Changing an antibody Fv against a pentatricopeptide repeat protein

Target, a pentatricopeptide repeat-containing protein from fabids (possibly one domain of it): MEGRLKNQKLDEAVEAMKQGFTTLQDCHWRPSDDTVMAFAEYFERQQKIEDANWYIRVIHNLGFASLPLYKSLIRMHHSARKSASHVLEMMEKDRIEMDDETSALVRAINV

Starting Fv: VH: DVQLQESGPSLVKPSQTLSLTCSVTGDIPTYSWWSWIRKFPGNRLEYMGYVKYDGSTFYNPSLKSRISITRDTSKNQYYLDLNSVTTEDTATYYCANANLQYWGQGTLVTVSA VL: DIVLTQSPATLSVTPGNSVSLSCRASQSVGNYLHWYQQKSHESPRLLIKAASQRLSGIPSRFSGSGSGTDFTLSINSVETEDFGMYFCQQSETDLLTFGGGTKLEIK

Backbone model:
């Protein structure tokens, strides 16, 4: 029961965050790295790949995405047996070079 | 961390090709990119382009067909060739990594008769 | 090309005072705006990435702000080692461009 209640609160926080990012275009607010990663980890735990793709695209377009954020999305695409080429394109735009773990995941997806 | 060092001639005659080498040591990522940047007298910086791990390149359109950036990944060396130089190409040349966090020391190249 | 305009061109300051350096982009670059310091005979040193992310080892007196087209580098209580050139640089496109620089010098 506690796990379902926590997830329900996170779902509500996600909807509030979506509304907040819709209005962020006009403000200079920047979430902490911990906050950014907490939502990404939630989407990964819940296997919400479409929400994760939207979320990470928003963070990428704002210019403060990071390698751990992209690794989360790559892991999700690996698990779903889906191409992650769009994630690599975002990483290239940000000029973020892969670490060894990330390159191993990418190779595994392409098989 | 990575360390970069530029090397090559410090004097080049007009109409010749300027050729420089960037030697990279340290923890080099497999999916790496390497950039060339130059600084003119008067403190103007110009991005010249990059080469990626797979050999793909991007070149500043202002340098058009004069520029070539290539690589030898077995040596961790990255090369700049700039053809048909003029005195306006006199600058300090730098190589750098993908996000321009790590730079070489720079090498001054003078183009003079 | 995305043009970055830095102002002022030269900023004279007495150590201990605070300053702000401006960078304006000719079109929106989002948060893909970075700040560099270059002292005499040294390579550029990345201070701030993505408008506001101070790199490890950069003193906390340096801070960046802004997004889109208007960006500011602030230096609280300027120290003597801070004198030199400051450049902004955008990475919204593959053709990276730099501002013309602000020279920070002793008053």

The site spans helices and loops. At the start, the heavy chain meets target Glu92, Arg95, Glu97, Met98 and Ser103, while the light chain meets target Arg30, His60 to Gly63 and Lys93 to Arg95. Numbering is sequential along each chain and follows no antibody scheme. Every structure and binding change here is a computed prediction, not an observation. Each variant is made from the parent, the best design so far.

1. Computed against the parent, leucine in place of heavy Tyr31 with lysine in place of light Leu96 is strongly negative for binding. The tyrosine lies against target Met98 and Ser103, and Leu96 against target Arg95. The variant has no reliable pose, so its contacts are unknown, though lysine could plausibly repel Arg95.

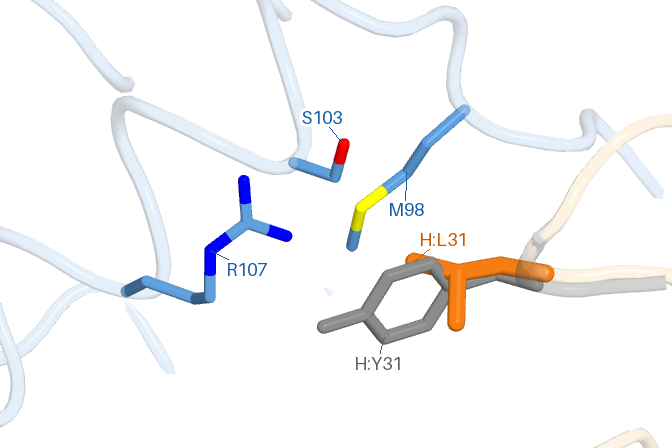
Leucine (orange) in place of heavy Tyr31 (gray), laid onto the parent's pose near target Met98, Ser103 and Arg107 (blue). Throughout, dashed lines are the polar contacts of just the one model drawn; the text counts only contacts that most of the models share.

2. When phenylalanine is introduced in place of light Asn31, and serine in place of light Asp94, predicted binding improves. In CDR-L1, a hydrogen bond to the backbone of target Leu62 gives way to ring packing against that residue, which may suit this greasy patch. Serine keeps the backbone hydrogen bond to target Arg95. Both changes carry forward.

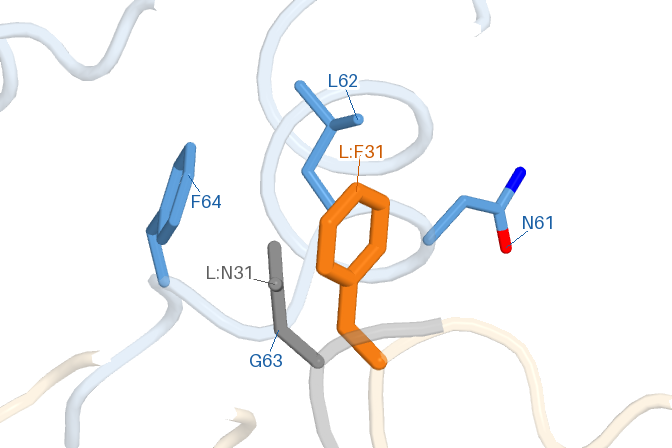
Phenylalanine in place of light Asn31, with target Asn61 to Phe64.

3. The binder bearing arginine in place of heavy Tyr31 and asparagine in place of light Phe31 is predicted to underperform the parent. Arginine still reaches target Met98 and Ser103, but puts a positive charge beside target Arg107, which the tyrosine hydrogen-bonds. Asparagine trades the packing at target Leu62 for a bond to the backbone of target Asn61. Either could be costly.

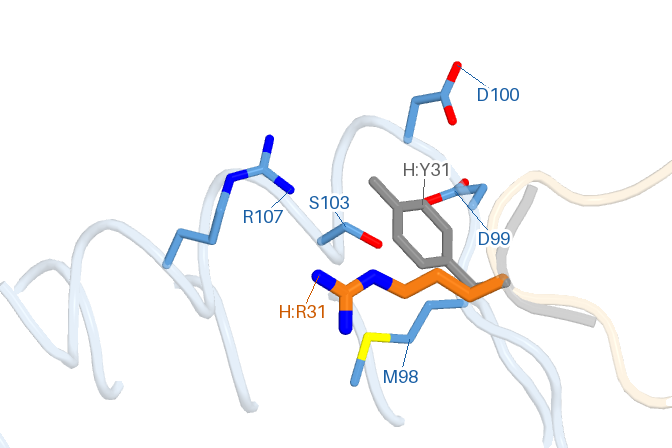
Arginine in place of heavy Tyr31, with target Met98, Ser103 and Arg107.

4. In silico, glycine in place of heavy Tyr31 with aspartate in place of light Ser94 should leave affinity about the same. The tyrosine's contacts vanish, but glycine bonds backbone to backbone with target Met98, and heavy Thr30 reaches target Asp100 and Ser103. Aspartate adds a salt bridge to target Arg95. These gains may offset the lost ring, and the parent stays.

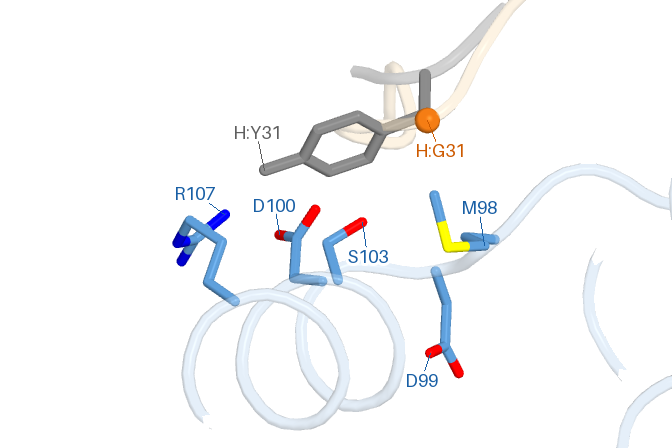
Glycine in place of heavy Tyr31, with target Met98, Asp100 and Ser103.

5. For the variant with arginine in place of light Tyr32 and methionine in place of light Ser52, the modelled interface binds better. Arginine keeps the hydrogen bond to the backbone of target His60 and turns the hydrogen bond with target Asp94 into a salt bridge, which may outweigh its closeness to positive target Lys93. Methionine, in CDR-L2, rests against target Arg30, where serine has no lasting contact. Light Phe31 also gains target Arg30, Phe64 and a backbone bond with Leu62. Both changes carry forward, their separate contributions unknown.

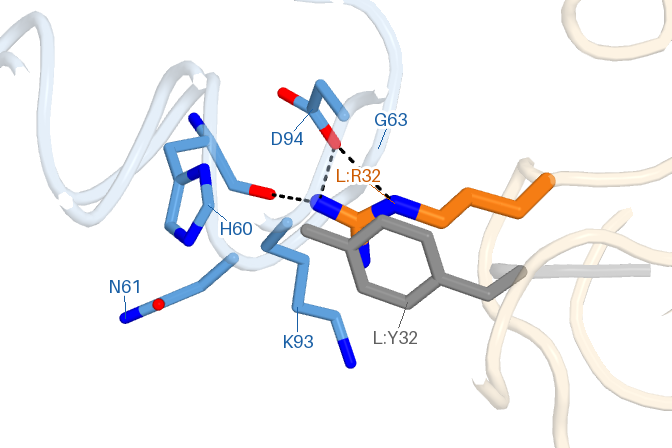
Arginine in place of light Tyr32, with target His60, Lys93 and Asp94.

6. When serine is put in place of heavy Lys52 and glutamine in place of light Phe31, predicted binding weakens sharply. Serine gives up the CDR-H2 salt bridge to target Glu92. Glutamine hydrogen-bonds target Arg30 and still meets target Phe64, but no longer packs against Leu62. Losing a charge pair and a hydrophobic contact together may explain the large drop.

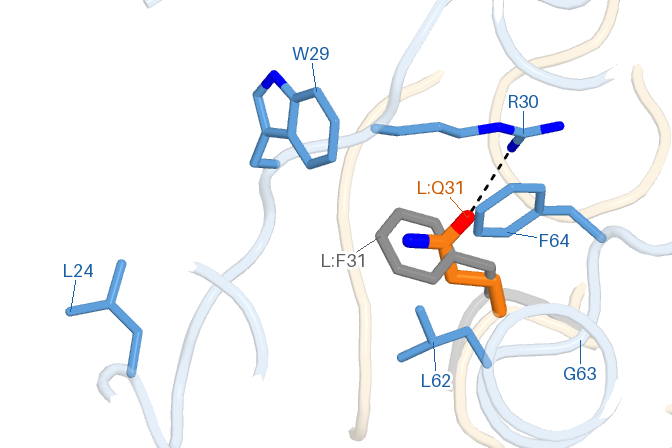
Glutamine in place of light Phe31, with target Arg30, Leu62 and Phe64.

7. Computed against the parent, tyrosine in place of heavy Trp33 with asparagine in place of light Phe31 is negative for binding. The smaller ring stays with target Glu97 but loses tryptophan's packing against target Glu92 and Arg95. Asparagine bonds to the backbone of target Leu62 without covering the surrounding patch. Both changes appear to sacrifice buried surface.

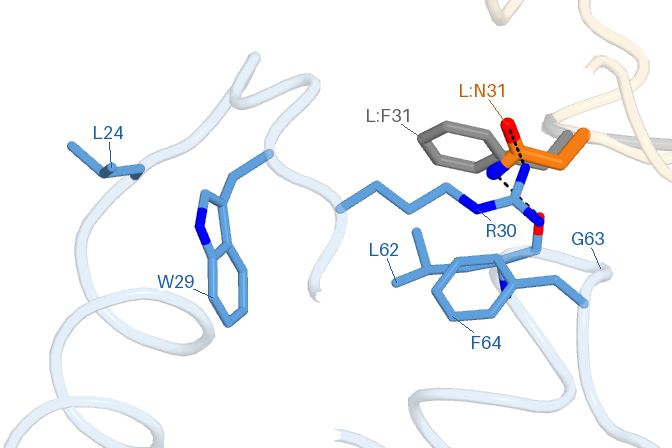
Asparagine in place of light Phe31, with target Arg30, Leu62 and Phe64.

8. When glutamate is introduced in place of light Arg32, and histidine in place of light Gln53, predicted binding declines steeply. Glutamate loses arginine's contacts and sets a negative charge beside target Asp94, a likely source of repulsion. Histidine leaves glutamine's partner, target Asp33, for target Arg30 and Phe64, while light Phe31 loses part of its grip.

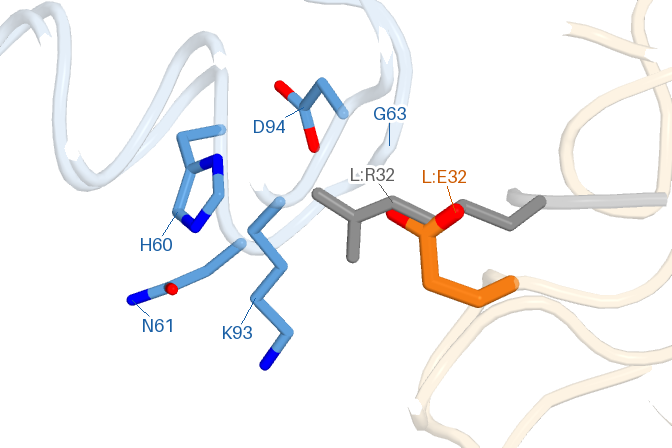
Glutamate in place of light Arg32, with target His60, Lys93 and Asp94.

9. The binder bearing glutamine in place of light Arg32 and arginine in place of light Ser94 is expected to bind less well than the parent. Glutamine only grazes target His60, Gly63 and Asp94, suggesting that a neutral amide cannot stand in for the salt bridge. The new arginine keeps the backbone bond to target Arg95, as serine and aspartate do.

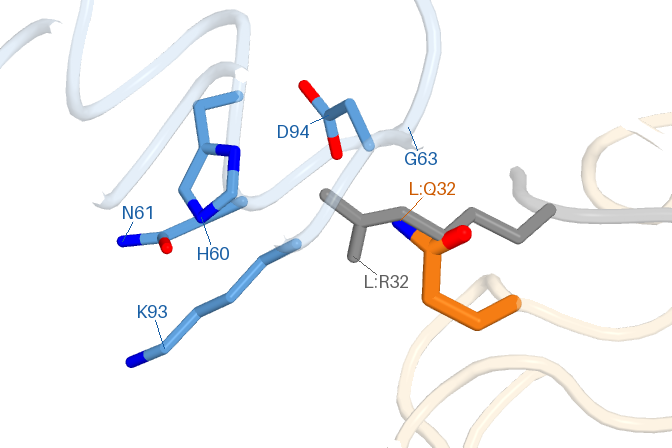
Glutamine in place of light Arg32, with target His60, Gly63 and Asp94.

10. In silico, tyrosine in place of heavy Trp33 with methionine in place of light Gln53 should lower affinity. Tyrosine again keeps target Glu97 and loses target Glu92 and Arg95, hinting that the broader indole fits better. Methionine cannot supply glutamine's hydrogen bond to target Asp33 and makes only glancing contact.

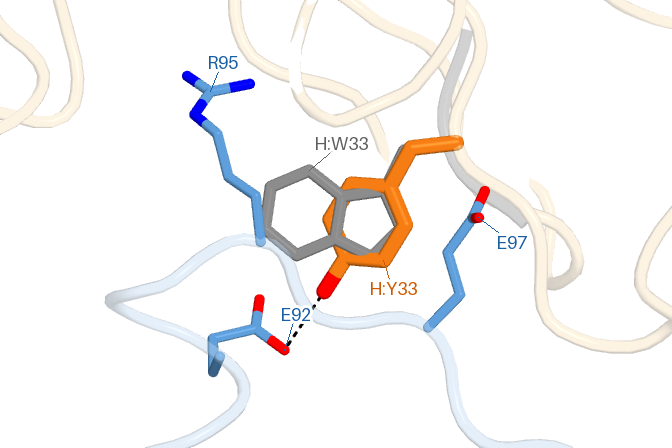
Tyrosine in place of heavy Trp33, with target Glu92, Arg95 and Glu97.

11. For the variant with glutamate in place of light Arg32 and serine in place of light Leu96, the modelled interface binds far worse. No dependable pose emerges. Judging from the parent, glutamate would face acidic target Asp94, and serine would remove the leucine's packing against target Arg95.

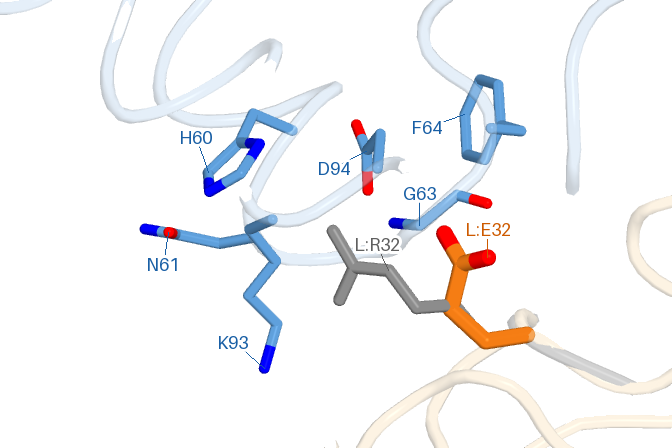
Glutamate in place of light Arg32, laid onto the parent's pose near target His60, Lys93 and Asp94.

12. When asparagine is put in place of light Phe31 and tyrosine in place of light Arg32, predicted binding weakens. These starting residues hydrogen-bond the target, asparagine at the Asn61 backbone and tyrosine at His60 and Asp94, but the phenylalanine's packing and the salt bridge are gone. Light Met52 and Ser94 remain, so the CDR-L1 pair appears to matter in its own right.

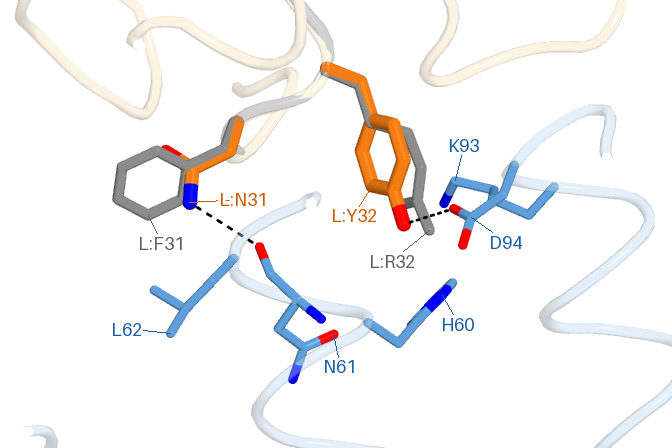
Asparagine and tyrosine in place of light Phe31 and Arg32, with the parent laid onto the variant's pose near target His60, Asn61, Leu62 and Asp94.

13. Computed against the parent, arginine in place of heavy Pro29 with tyrosine in place of heavy Ser35 is roughly flat for binding. Arginine finds no steady partner where proline touches target Glu97. Tyrosine presses against target Arg95, which serine only brushes, and CDR-H3 gains hydrogen bonds, but heavy Tyr47 and Tyr50 let go of Arg95. The exchanges seem to cancel, and the parent stays.

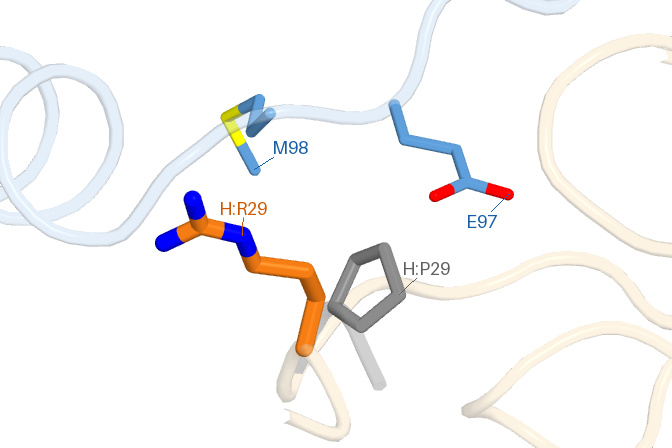
Arginine in place of heavy Pro29, with target Glu97 and Met98.

14. When leucine is introduced in place of light Gly30, and tyrosine in place of light Phe31, predicted binding declines. Leucine packs against target Leu62, which glycine scarcely reaches, and tyrosine keeps phenylalanine's contacts. The contacts do not explain the decline.

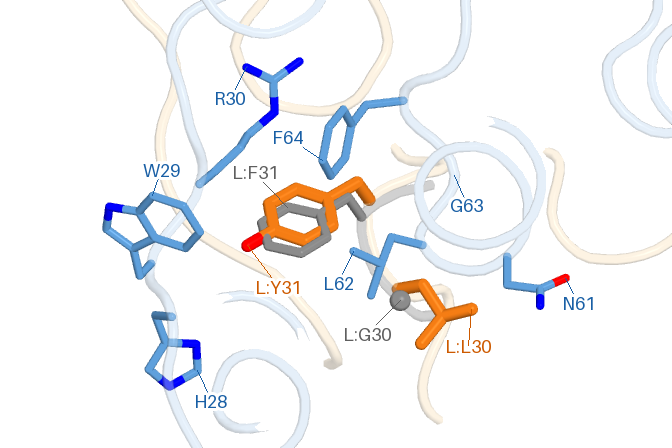
Leucine and tyrosine in place of light Gly30 and Phe31, with target Arg30, Leu62 and Phe64.

15. The binder bearing tyrosine in place of heavy Trp33 and histidine in place of light Phe31 is predicted to fall short of the parent. Tyrosine once more loses target Glu92 and Arg95. Histidine keeps target Leu62 and Phe64 and adds a hydrogen bond to the Leu62 backbone, but loses target Arg30. Reduced packing at either position could be responsible.

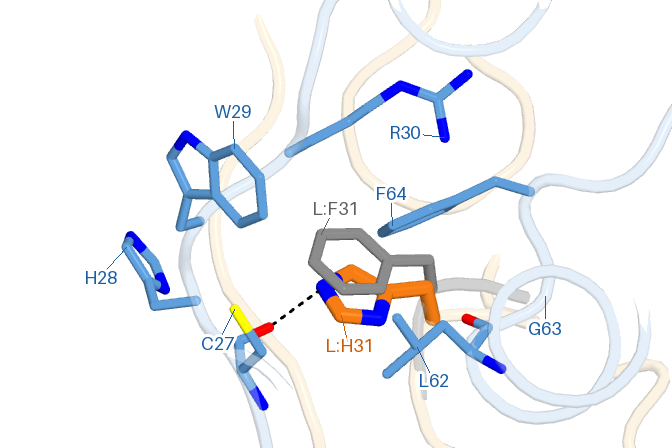
Histidine in place of light Phe31, with target Arg30, Leu62 and Phe64.

The best design overall is variant 5, carrying light Phe31, Arg32, Met52 and Ser94. It is predicted to bind far better than the start, with moderate confidence in the modelled interface.

Final Fv: VH: DVQLQESGPSLVKPSQTLSLTCSVTGDIPTYSWWSWIRKFPGNRLEYMGYVKYDGSTFYNPSLKSRISITRDTSKNQYYLDLNSVTTEDTATYYCANANLQYWGQGTLVTVSA VL: DIVLTQSPATLSVTPGNSVSLSCRASQSVGFRLHWYQQKSHESPRLLIKAAMQRLSGIPSRFSGSGSGTDFTLSINSVETEDFGMYFCQQSETSLLTFGGGTKLEIK

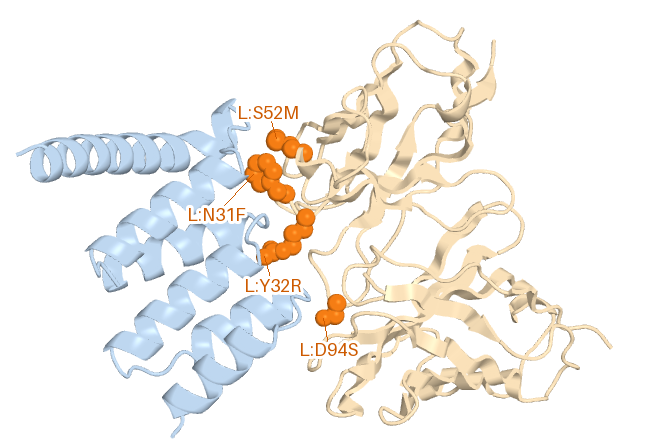
The final complex, with the target pale blue, the binder pale orange and side chains that differ from the start as orange spheres.

Because the changes come in pairs, preferences at single positions are inferences. On the light chain, the predictions favor phenylalanine at 31 over the target's Arg30, Leu62 and Phe64 patch, and arginine at 32 between the target's His60 backbone and Asp94. Methionine at 52 against target Arg30 and glutamine at 53 bonding target Asp33 accompany them, while position 94 holds target Arg95 through its backbone whichever tested side chain it carries. Around target Glu92 and Arg95, the predictions favor keeping the broad ring of heavy Trp33, the positive charge of heavy Lys52 and the hydrophobic light Leu96. Heavy Tyr31 appears replaceable when other contacts compensate. They disfavor an acid at light 32, polar side chains at light 31 or 96, a smaller ring at heavy 33, and giving up the salt bridge to target Glu92.